Scientist: The target is UPF0311 protein X566_07225 from an Afipia species.

Target sequence: MQPSALAAEYAFTFEVEIGEAIDAGDVGYGRRRLVAITGGTLQGPGISGTILPGGADSMLIRRDGMVEIDVRSAVRMDDGSNVYVENRGIRVGPNDEAERIRRGETVGPGEIYFRMVLRFETASETYRWLTRAIFIGQVRRRAGGLTIAVYRVP

Starting binder: GEYYEGTGVLDYFESKEEAKEFMDEFMENAKKRLKKLKSPKEKKELTLFMIAMTEEYEWYKKNYN

A model of the two together, with the target as the first chain:
Amino acid sequence: MQPSALAAEYAFTFEVEIGEAIDAGDVGYGRRRLVAITGGTLQGPGISGTILPGGADSMLIRRDGMVEIDVRSAVRMDDGSNVYVENRGIRVGPNDEAERIRRGETVGPGEIYFRMVLRFETASETYRWLTRAIFIGQVRRRAGGLTIAVYRVP
Amino acid sequence: GEYYEGTGVLDYFESKEEAKEFMDEFMENAKKRLKKLKSPKEKKELTLFMIAMTEEYEWYKKNYN
Repeated sequence: MQPSALAAEYAFTFEVEIGEAIDAGDVGYGRRRLVAITGGTLQGPGISGTILPGGADSMLIRRDGMVEIDVRSAVRMDDGSNVYVENRGIRVGPNDEAERIRRGETVGPGEIYFRMVLRFETASETYRWLTRAIFIGQVRRRAGGLTIAVYRVP
Repeated sequence: GEYYEGTGVLDYFESKEEAKEFMDEFMENAKKRLKKLKSPKEKKELTLFMIAMTEEYEWYKKNYN
């Protein structure tokens, strides 16, 4: 007997702005980059905030081409409270499609799997619910940033 | 609005020179393909993809070190 499908409920969207990408190079098990998070927004039904500068993605491009995402950042909510954010995830692709993209044989980027797990920490009573669930992010990349649709796993 | 996401493909290049060579080849080949495509839908999609890749490359040039 198969278990029921796991539902997820849309919670909010991050619009993340990124800046300087410092390449530390090949460290033996991949390439290490530190990518600045410079700002952005959190917005959803009944919730909003501003992504604060000072966070970063400690990105690892593995030898097999998978990208590991490891972000620490903070959000200032509209009521002035702070929420600490941890994003961990993976991006699979488009390294296998690079030749097709280069040759102009496609009308789009191909299939990219880009997902993350998000955790939150805060002393805010209003936003304590963020600390009591697991959240999944569906990520889309844009020039200079990311859009992350965040879903709560009920 | 209509939008194509960035690919992140430039992350895999070890130098700006390699990324430039990739972009030059991509754009030259995409332009040739654009002239041959019959479907208006596919032409539009390729145009949006070319724009997205160009925007990603311009950001890459400014921000990668």

Every structure and binding outcome here is computed rather than measured.

For the first trial, estimate whether changing the binder's leucine 37 to alanine improves, impairs or maintains binding.

Colleague: It likely improves predicted binding, and Ala37 is carried forward. Neither residue at this loop position steadily touches the target. Elsewhere, binder Arg33 gains contact with target Gly104, while binder Asn65 loses a backbone hydrogen bond to target Asp23. The contacts don't clearly explain the gain.

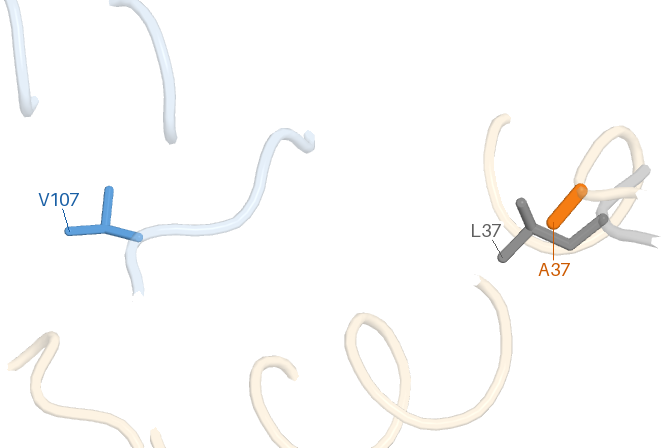
Leucine 37 to alanine with target Val107, showing the old side chain in gray, the new in orange and the target in blue. Dashes in these pictures mark polar contacts in a single prediction; a bond that most other predictions lack is treated as absent in the text.

Scientist: Do glutamate 14 to leucine and glutamate 25 to methionine weaken or strengthen binding?

Colleague: They are predicted to weaken it greatly, leaving no reliable pose. The binder's loop residue Glu14 lay against target Arg31, and Glu25, in its first helix, formed a salt bridge with target Arg102. Removing negative charges beside these arginines may be costly.

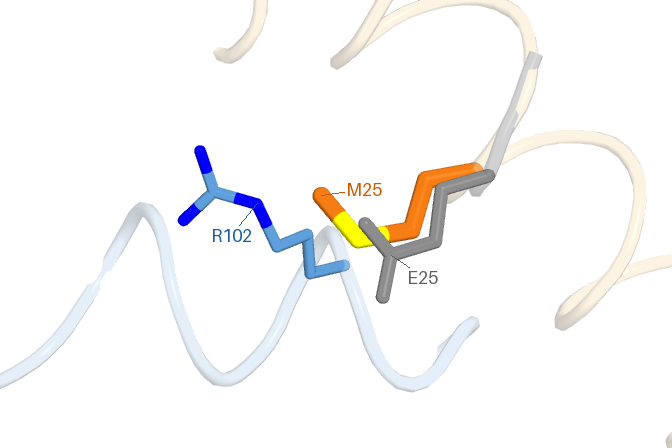
Glutamate 25 to methionine, overlaid on the earlier pose, with target Arg102.

Scientist: Would tyrosine 4 to valine with glutamate 14 to tyrosine outcompete the best design so far?

Colleague: No, it is predicted to lose badly, and its placement is uncertain. Valine may be too short to reach target Val107 and Gly108 as the binder's loop residue Tyr4 did, but the substitution facing target Arg31 could also be responsible.

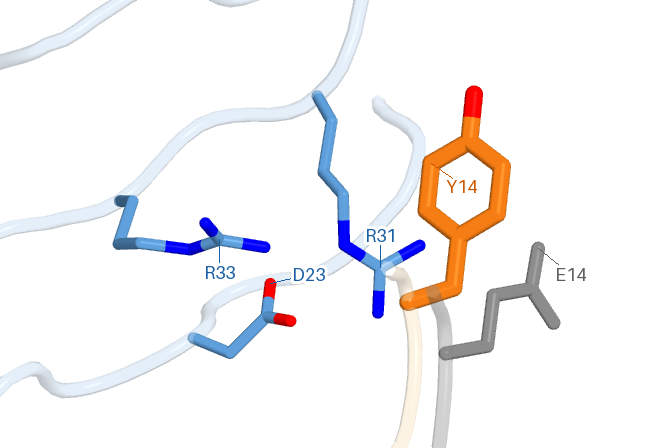
Glutamate 14 to tyrosine, with target Asp23, Arg31 and Arg33.

Scientist: Does binding get worse or better with phenylalanine 26 to tryptophan?

Colleague: Much worse, the predictions say. In the binder's first helix, Phe26 rests on target Ile101 and Gly104. Tryptophan hydrogen-bonds to that glycine's backbone but leaves the isoleucine, and binder Phe22 loses target Ala98 and Arg102. The larger ring probably disturbs the surrounding packing.

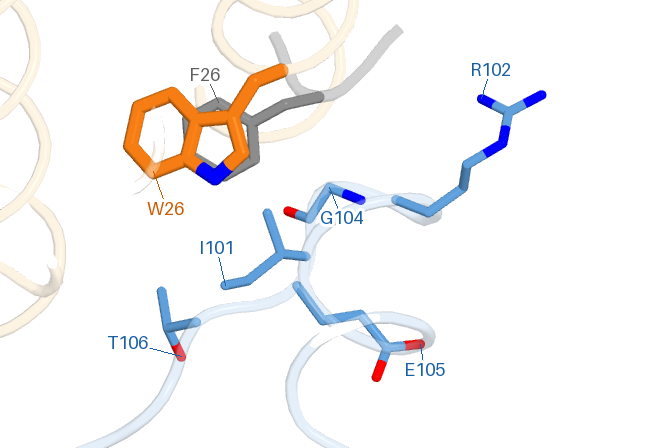
Phenylalanine 26 to tryptophan, with target Ile101, Arg102 and Gly104.

Scientist: What is your estimate for phenylalanine 22 to isoleucine?

Colleague: Expect severely impaired binding, with no dependable pose. Phe22, on the same binder helix, spans target Ala98, Ile101 and Arg102. Isoleucine is also hydrophobic, so the ring's breadth seems to matter.

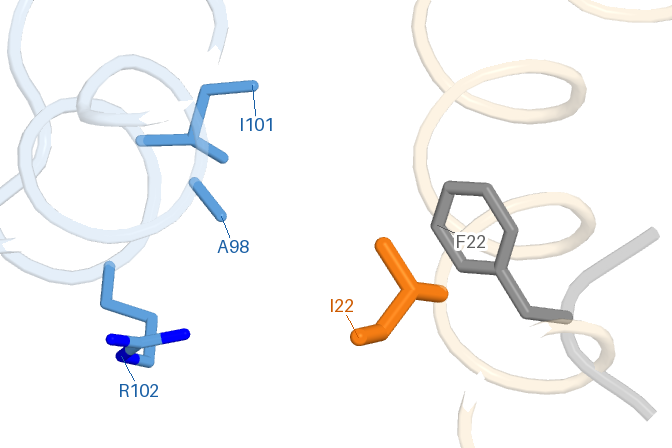
Phenylalanine 22 to isoleucine, with target Ala98, Ile101 and Arg102.

Scientist: Do phenylalanine 26 to tyrosine and phenylalanine 49 to valine weaken or strengthen binding?

Colleague: They sharply weaken modelled binding. Binder Tyr26 keeps the old ring's contacts, but Val49, in the second helix, loses target Ile101 and retains only Thr106. That suggests valine is too small, though this trial doesn't isolate it.

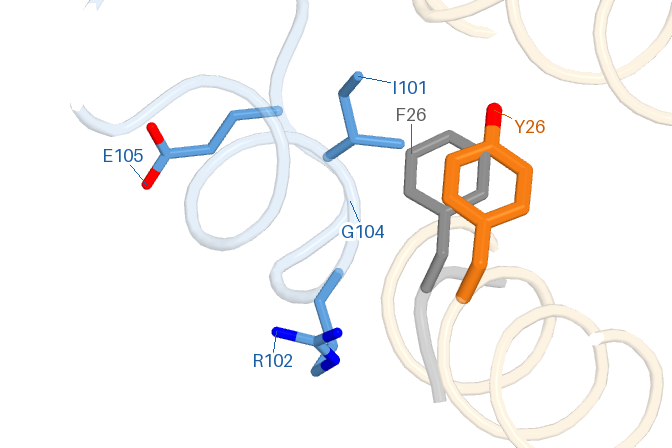
Phenylalanine 26 to tyrosine, with target Ile101 and Gly104.

Scientist: Would glutamate 25 to aspartate outcompete the best design so far?

Colleague: Plausibly not; they are predicted to be evenly matched, so Glu25 stays. The shorter aspartate still touches target Arg102 but loses the salt bridge. A new bridge between binder Glu5 and target Arg140 may compensate.

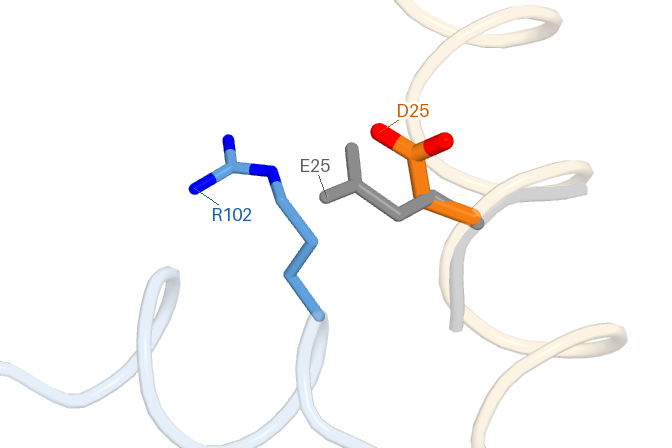
Glutamate 25 to aspartate, with target Arg102.

Scientist: Is binding worse or better with tyrosine 64 to serine and asparagine 65 to glutamine?

Colleague: Worse, as modelled. In the binder's tail, Tyr64 hydrogen-bonded to target Asp23 and Arg33, whereas serine finds no lasting partner. Binder Gln65 keeps the hydrogen bond to target Glu20 but loses backbone pairing with target Ala21. The tail appears less well anchored.

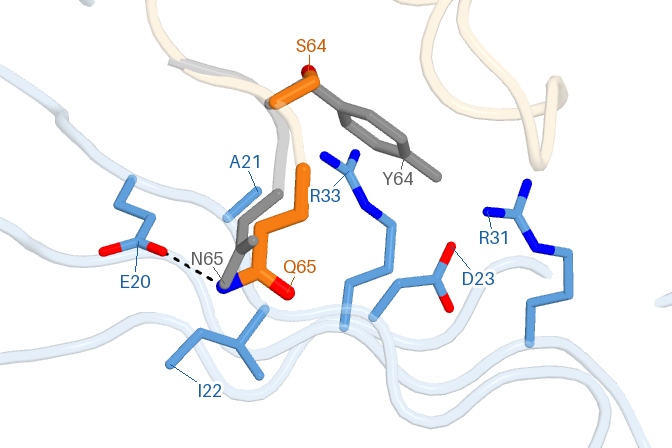
Tyrosine 64 to serine and asparagine 65 to glutamine, with target Glu20, Ala21, Asp23 and Arg33.

Scientist: Estimate the effect of leucine 10 to valine, glutamate 14 to glycine, arginine 33 to leucine and glutamate 56 to leucine.

Colleague: Predicted binding is heavily impaired, and no convincing pose emerges. Binder Arg33, in the first helix, formed a salt bridge with target Glu105, which leucine cannot do, and glycine removes the side chain beside target Arg31. The binder's Leu10, in the loop, and Glu56, in the second helix, only grazed the target. No single substitution can be blamed.

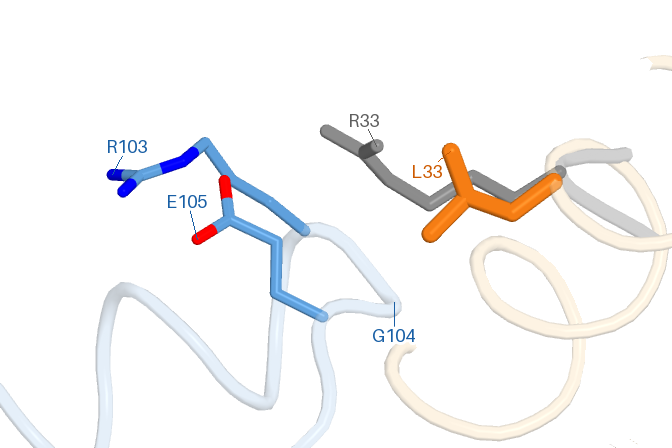
Arginine 33 to leucine, overlaid on the earlier pose, with target Arg103, Gly104 and Glu105.

Scientist: Do glutamate 5 to tyrosine, glutamate 14 to lysine, glutamate 55 to phenylalanine and tyrosine 64 to phenylalanine weaken or strengthen binding?

Colleague: They strengthen predicted binding, and all four are kept. In the binder's opening loop, Glu5 only brushed target Arg141, while Tyr5 lies against target Arg140 and Thr147. Aromatic rings can pack well along arginine, so this may contribute, though the credit is shared.

Binder Lys14 still meets target Arg31, so an acid seems unnecessary there. Binder Phe55, in the second helix, remains at the fringe of target Ala143. Binder Phe64 gives up the hydroxyl's hydrogen bonds but rests on target Asp23 and Arg33, and its neighbor Asn65 regains backbone pairing with that aspartate.

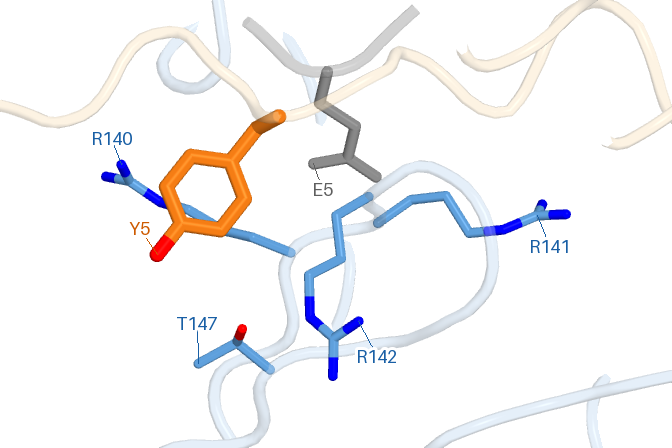
Glutamate 5 to tyrosine, the old binder overlaid on the new pose, with target Arg140, Arg141, Arg142 and Thr147.

Scientist: Would arginine 33 to glutamate with phenylalanine 49 to valine outcompete the best design so far?

Colleague: No, it is expected to lose by a wide margin, with no trustworthy pose. Binder Glu33 would put an acid beside target Glu105, the former salt bridge partner. Valine also removes the ring covering target Ile101, Thr106 and Val107. Either could hurt.

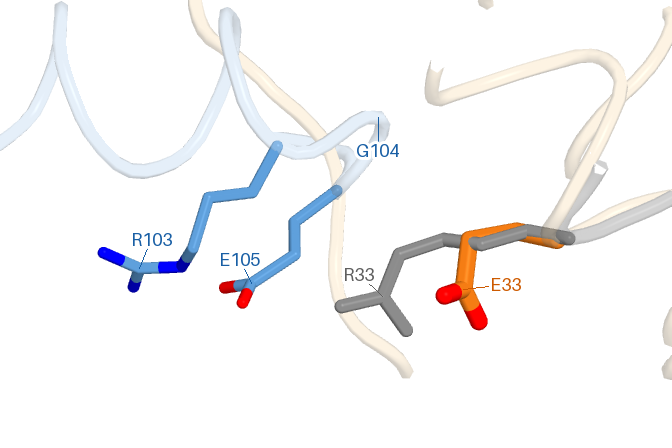
Arginine 33 to glutamate, overlaid on the earlier pose, with target Arg103, Gly104 and Glu105.

Scientist: Is binding worse or better with glycine 8 to glutamine, phenylalanine 13 to methionine, tryptophan 59 to phenylalanine and phenylalanine 64 to asparagine?

Colleague: Most likely neither, by prediction, so none is kept. In the binder's loop, Gln8 gains packing against target Arg91 and Arg141, while position 13 loses its backbone hydrogen bond to target Arg33. Binder Asn64 trades packing for a hydrogen bond to that same arginine. In the second helix, Phe59 covers target Ile18, Gly19 and Gly144 as tryptophan did. Gains and losses may cancel.

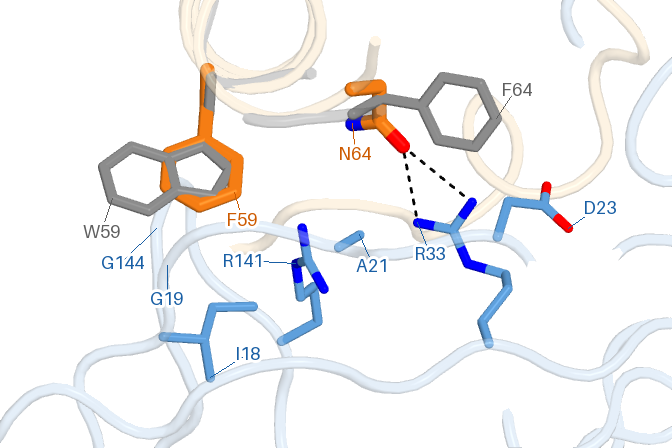
Tryptophan 59 to phenylalanine and phenylalanine 64 to asparagine, with target Ile18, Gly19, Asp23, Arg33 and Gly144.

Scientist: What is your estimate for glutamate 56 to arginine?

Colleague: It greatly impairs computed binding. Binder Glu56 hardly met the target. Arginine hydrogen-bonds to the backbone of target Ala143 but brings positive charge against target Arg141, which loses its backbone pairing with binder Gly6. Repulsion is a plausible cause.

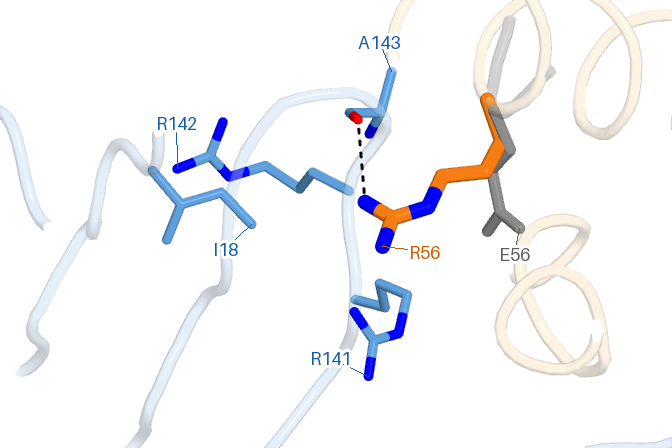
Glutamate 56 to arginine, with target Arg141 and Ala143.

Scientist: Do lysine 14 to proline and phenylalanine 26 to tyrosine weaken or strengthen binding?

Colleague: Neither; predicted binding is steady, and the pair isn't adopted. Proline still touches target Arg31, and tyrosine still covers target Ile101 and Gly104. This points toward binder Val49 as the problem in the earlier trial with Tyr26, although the background differs.

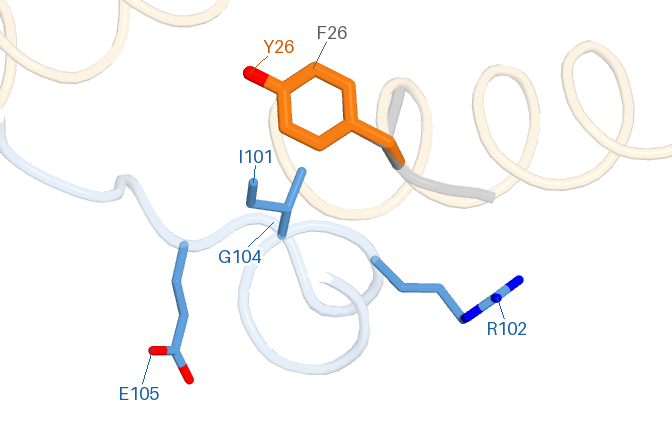
Phenylalanine 26 to tyrosine, with target Ile101, Arg102, Gly104 and Glu105.

Scientist: Would tyrosine 5 to serine, glutamate 25 to glutamine, phenylalanine 49 to tyrosine and glutamate 56 to glycine outcompete the best design so far?

Colleague: No, that variant is predicted to fall far behind and can't be placed reliably. It removes the ring against target Arg140 and the charge paired with target Arg102, adds a hydroxyl near target Ile101, and puts flexible glycine in a helix. Any of these might contribute.

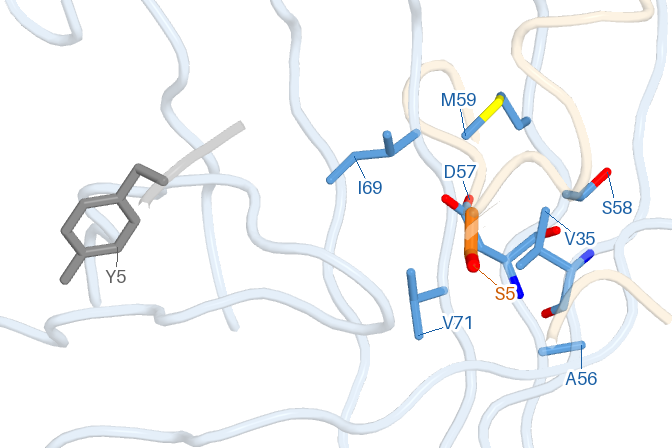
Tyrosine 5 to serine, overlaid on the earlier pose, with target residues including Val35, Met59 and Ile69.

Scientist: Does binding get worse or better with threonine 7 to serine and tyrosine 12 to leucine?

Colleague: Better, according to the predictions, and both loop substitutions are carried forward. Binder Ser7 keeps the backbone hydrogen bond to target Arg91 and contact with Val107, but loses Ile112. Binder Tyr12 packed against target Ile61, Gly65 and Val67 and hydrogen-bonded to Arg31, Gly65 and Arg91; leucine only skims that area. Binder Leu46 gains contact with target Thr106, but the changes are mostly losses and don't explain the improvement.

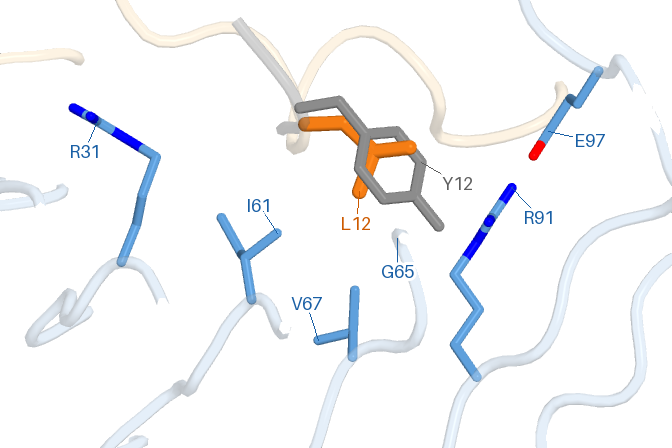
Tyrosine 12 to leucine, with target Ile61, Gly65, Val67 and Arg91.

Scientist: Estimate the effect of arginine 33 to phenylalanine with glutamate 56 to methionine.

Colleague: Expect badly impaired binding, without a settled pose. Phenylalanine cannot reproduce the arginine's salt bridge to target Glu105 or its hydrogen bond to the backbone of target Arg103. Replacing binder Glu56, which rested on target Ala143, may also matter.

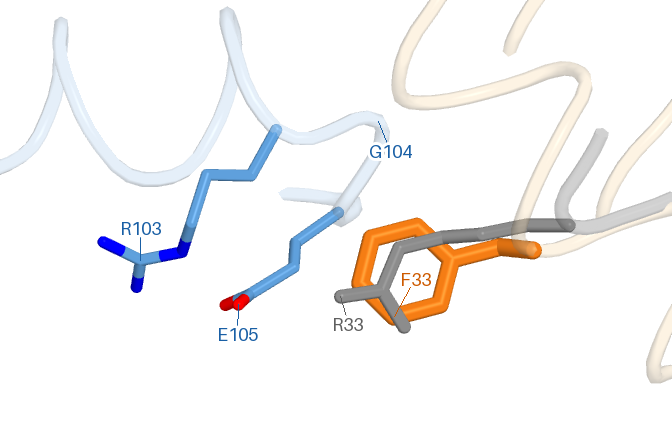
Arginine 33 to phenylalanine, overlaid on the earlier pose, with target Arg103, Gly104 and Glu105.

Scientist: Do tryptophan 59 to leucine and asparagine 65 to valine weaken or strengthen binding?

Colleague: They weaken modelled binding a great deal. Binder Leu59 touches target Ala143 instead of Ile18, Gly19 and Gly144, a glycine-rich surface that probably suits a flat ring. Binder Val65 loses the hydrogen bond to target Glu20 and backbone pairing with target Asp23. Their effects can't be separated.

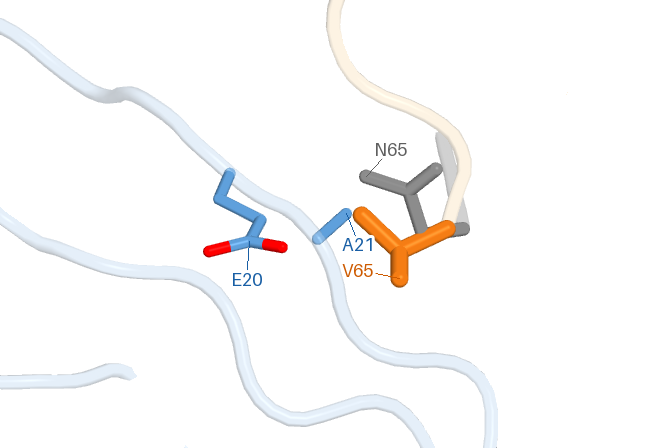
Asparagine 65 to valine, with target Glu20 and Ala21.

Scientist: Would arginine 33 to leucine alone outcompete the best design so far?

Colleague: No, it is predicted to lose heavily. The binder adopts a different pose, with Leu33 against target Ile22 instead of Arg103, Gly104 and Glu105. This isolated substitution suggests that the arginine's polar contacts help set the binder's orientation.

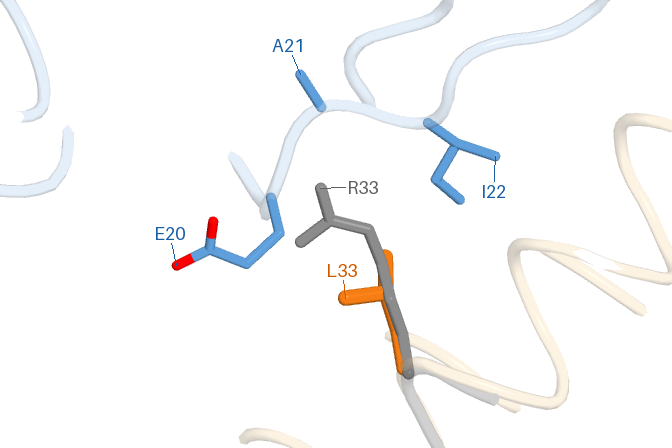
Arginine 33 to leucine, the old binder overlaid on the new pose, with target Glu20, Ala21 and Ile22.

Scientist: Which design is best overall?

Colleague: The one carrying Tyr5, Ser7, Leu12, Lys14, Ala37, Phe55 and Phe64. It is predicted to bind far better than the start, with a confidently modelled interface.

Final binder: GEYYYGSGVLDLFKSKEEAKEFMDEFMENAKKRLKKAKSPKEKKELTLFMIAMTFEYEWYKKNFN

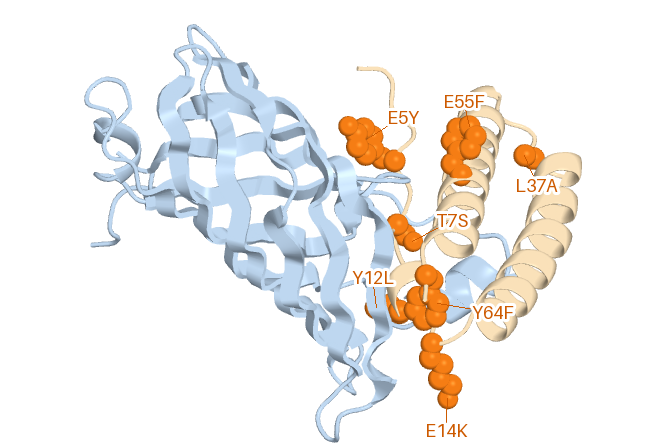
The final complex, with the target pale blue, the binder pale orange and side chains that differ from the start as orange spheres.

Scientist: What does this target want from a binder?

Colleague: The predictions favor phenylalanines at binder positions 22, 26 and 49, gathered around target Ile101. Tyrosine seems tolerated at 26, but they argue against tryptophan there, isoleucine at 22 and probably valine at 49. They favor arginine at binder position 33, facing target Glu105, since every variant replacing it fares far worse. At binder position 25, either acid suits target Arg102.

At the binder's far end, they favor an aromatic ring at 59 over target Ile18 and Gly19, and asparagine at 65 for hydrogen bonds along the target's strand. In the opening loop, they lean toward tyrosine at 5, while 14 accepts varied side chains. These preferences come from combined substitutions and are less certain. Finally, they disfavor arginine at binder position 56, where positive charge would meet target Arg141.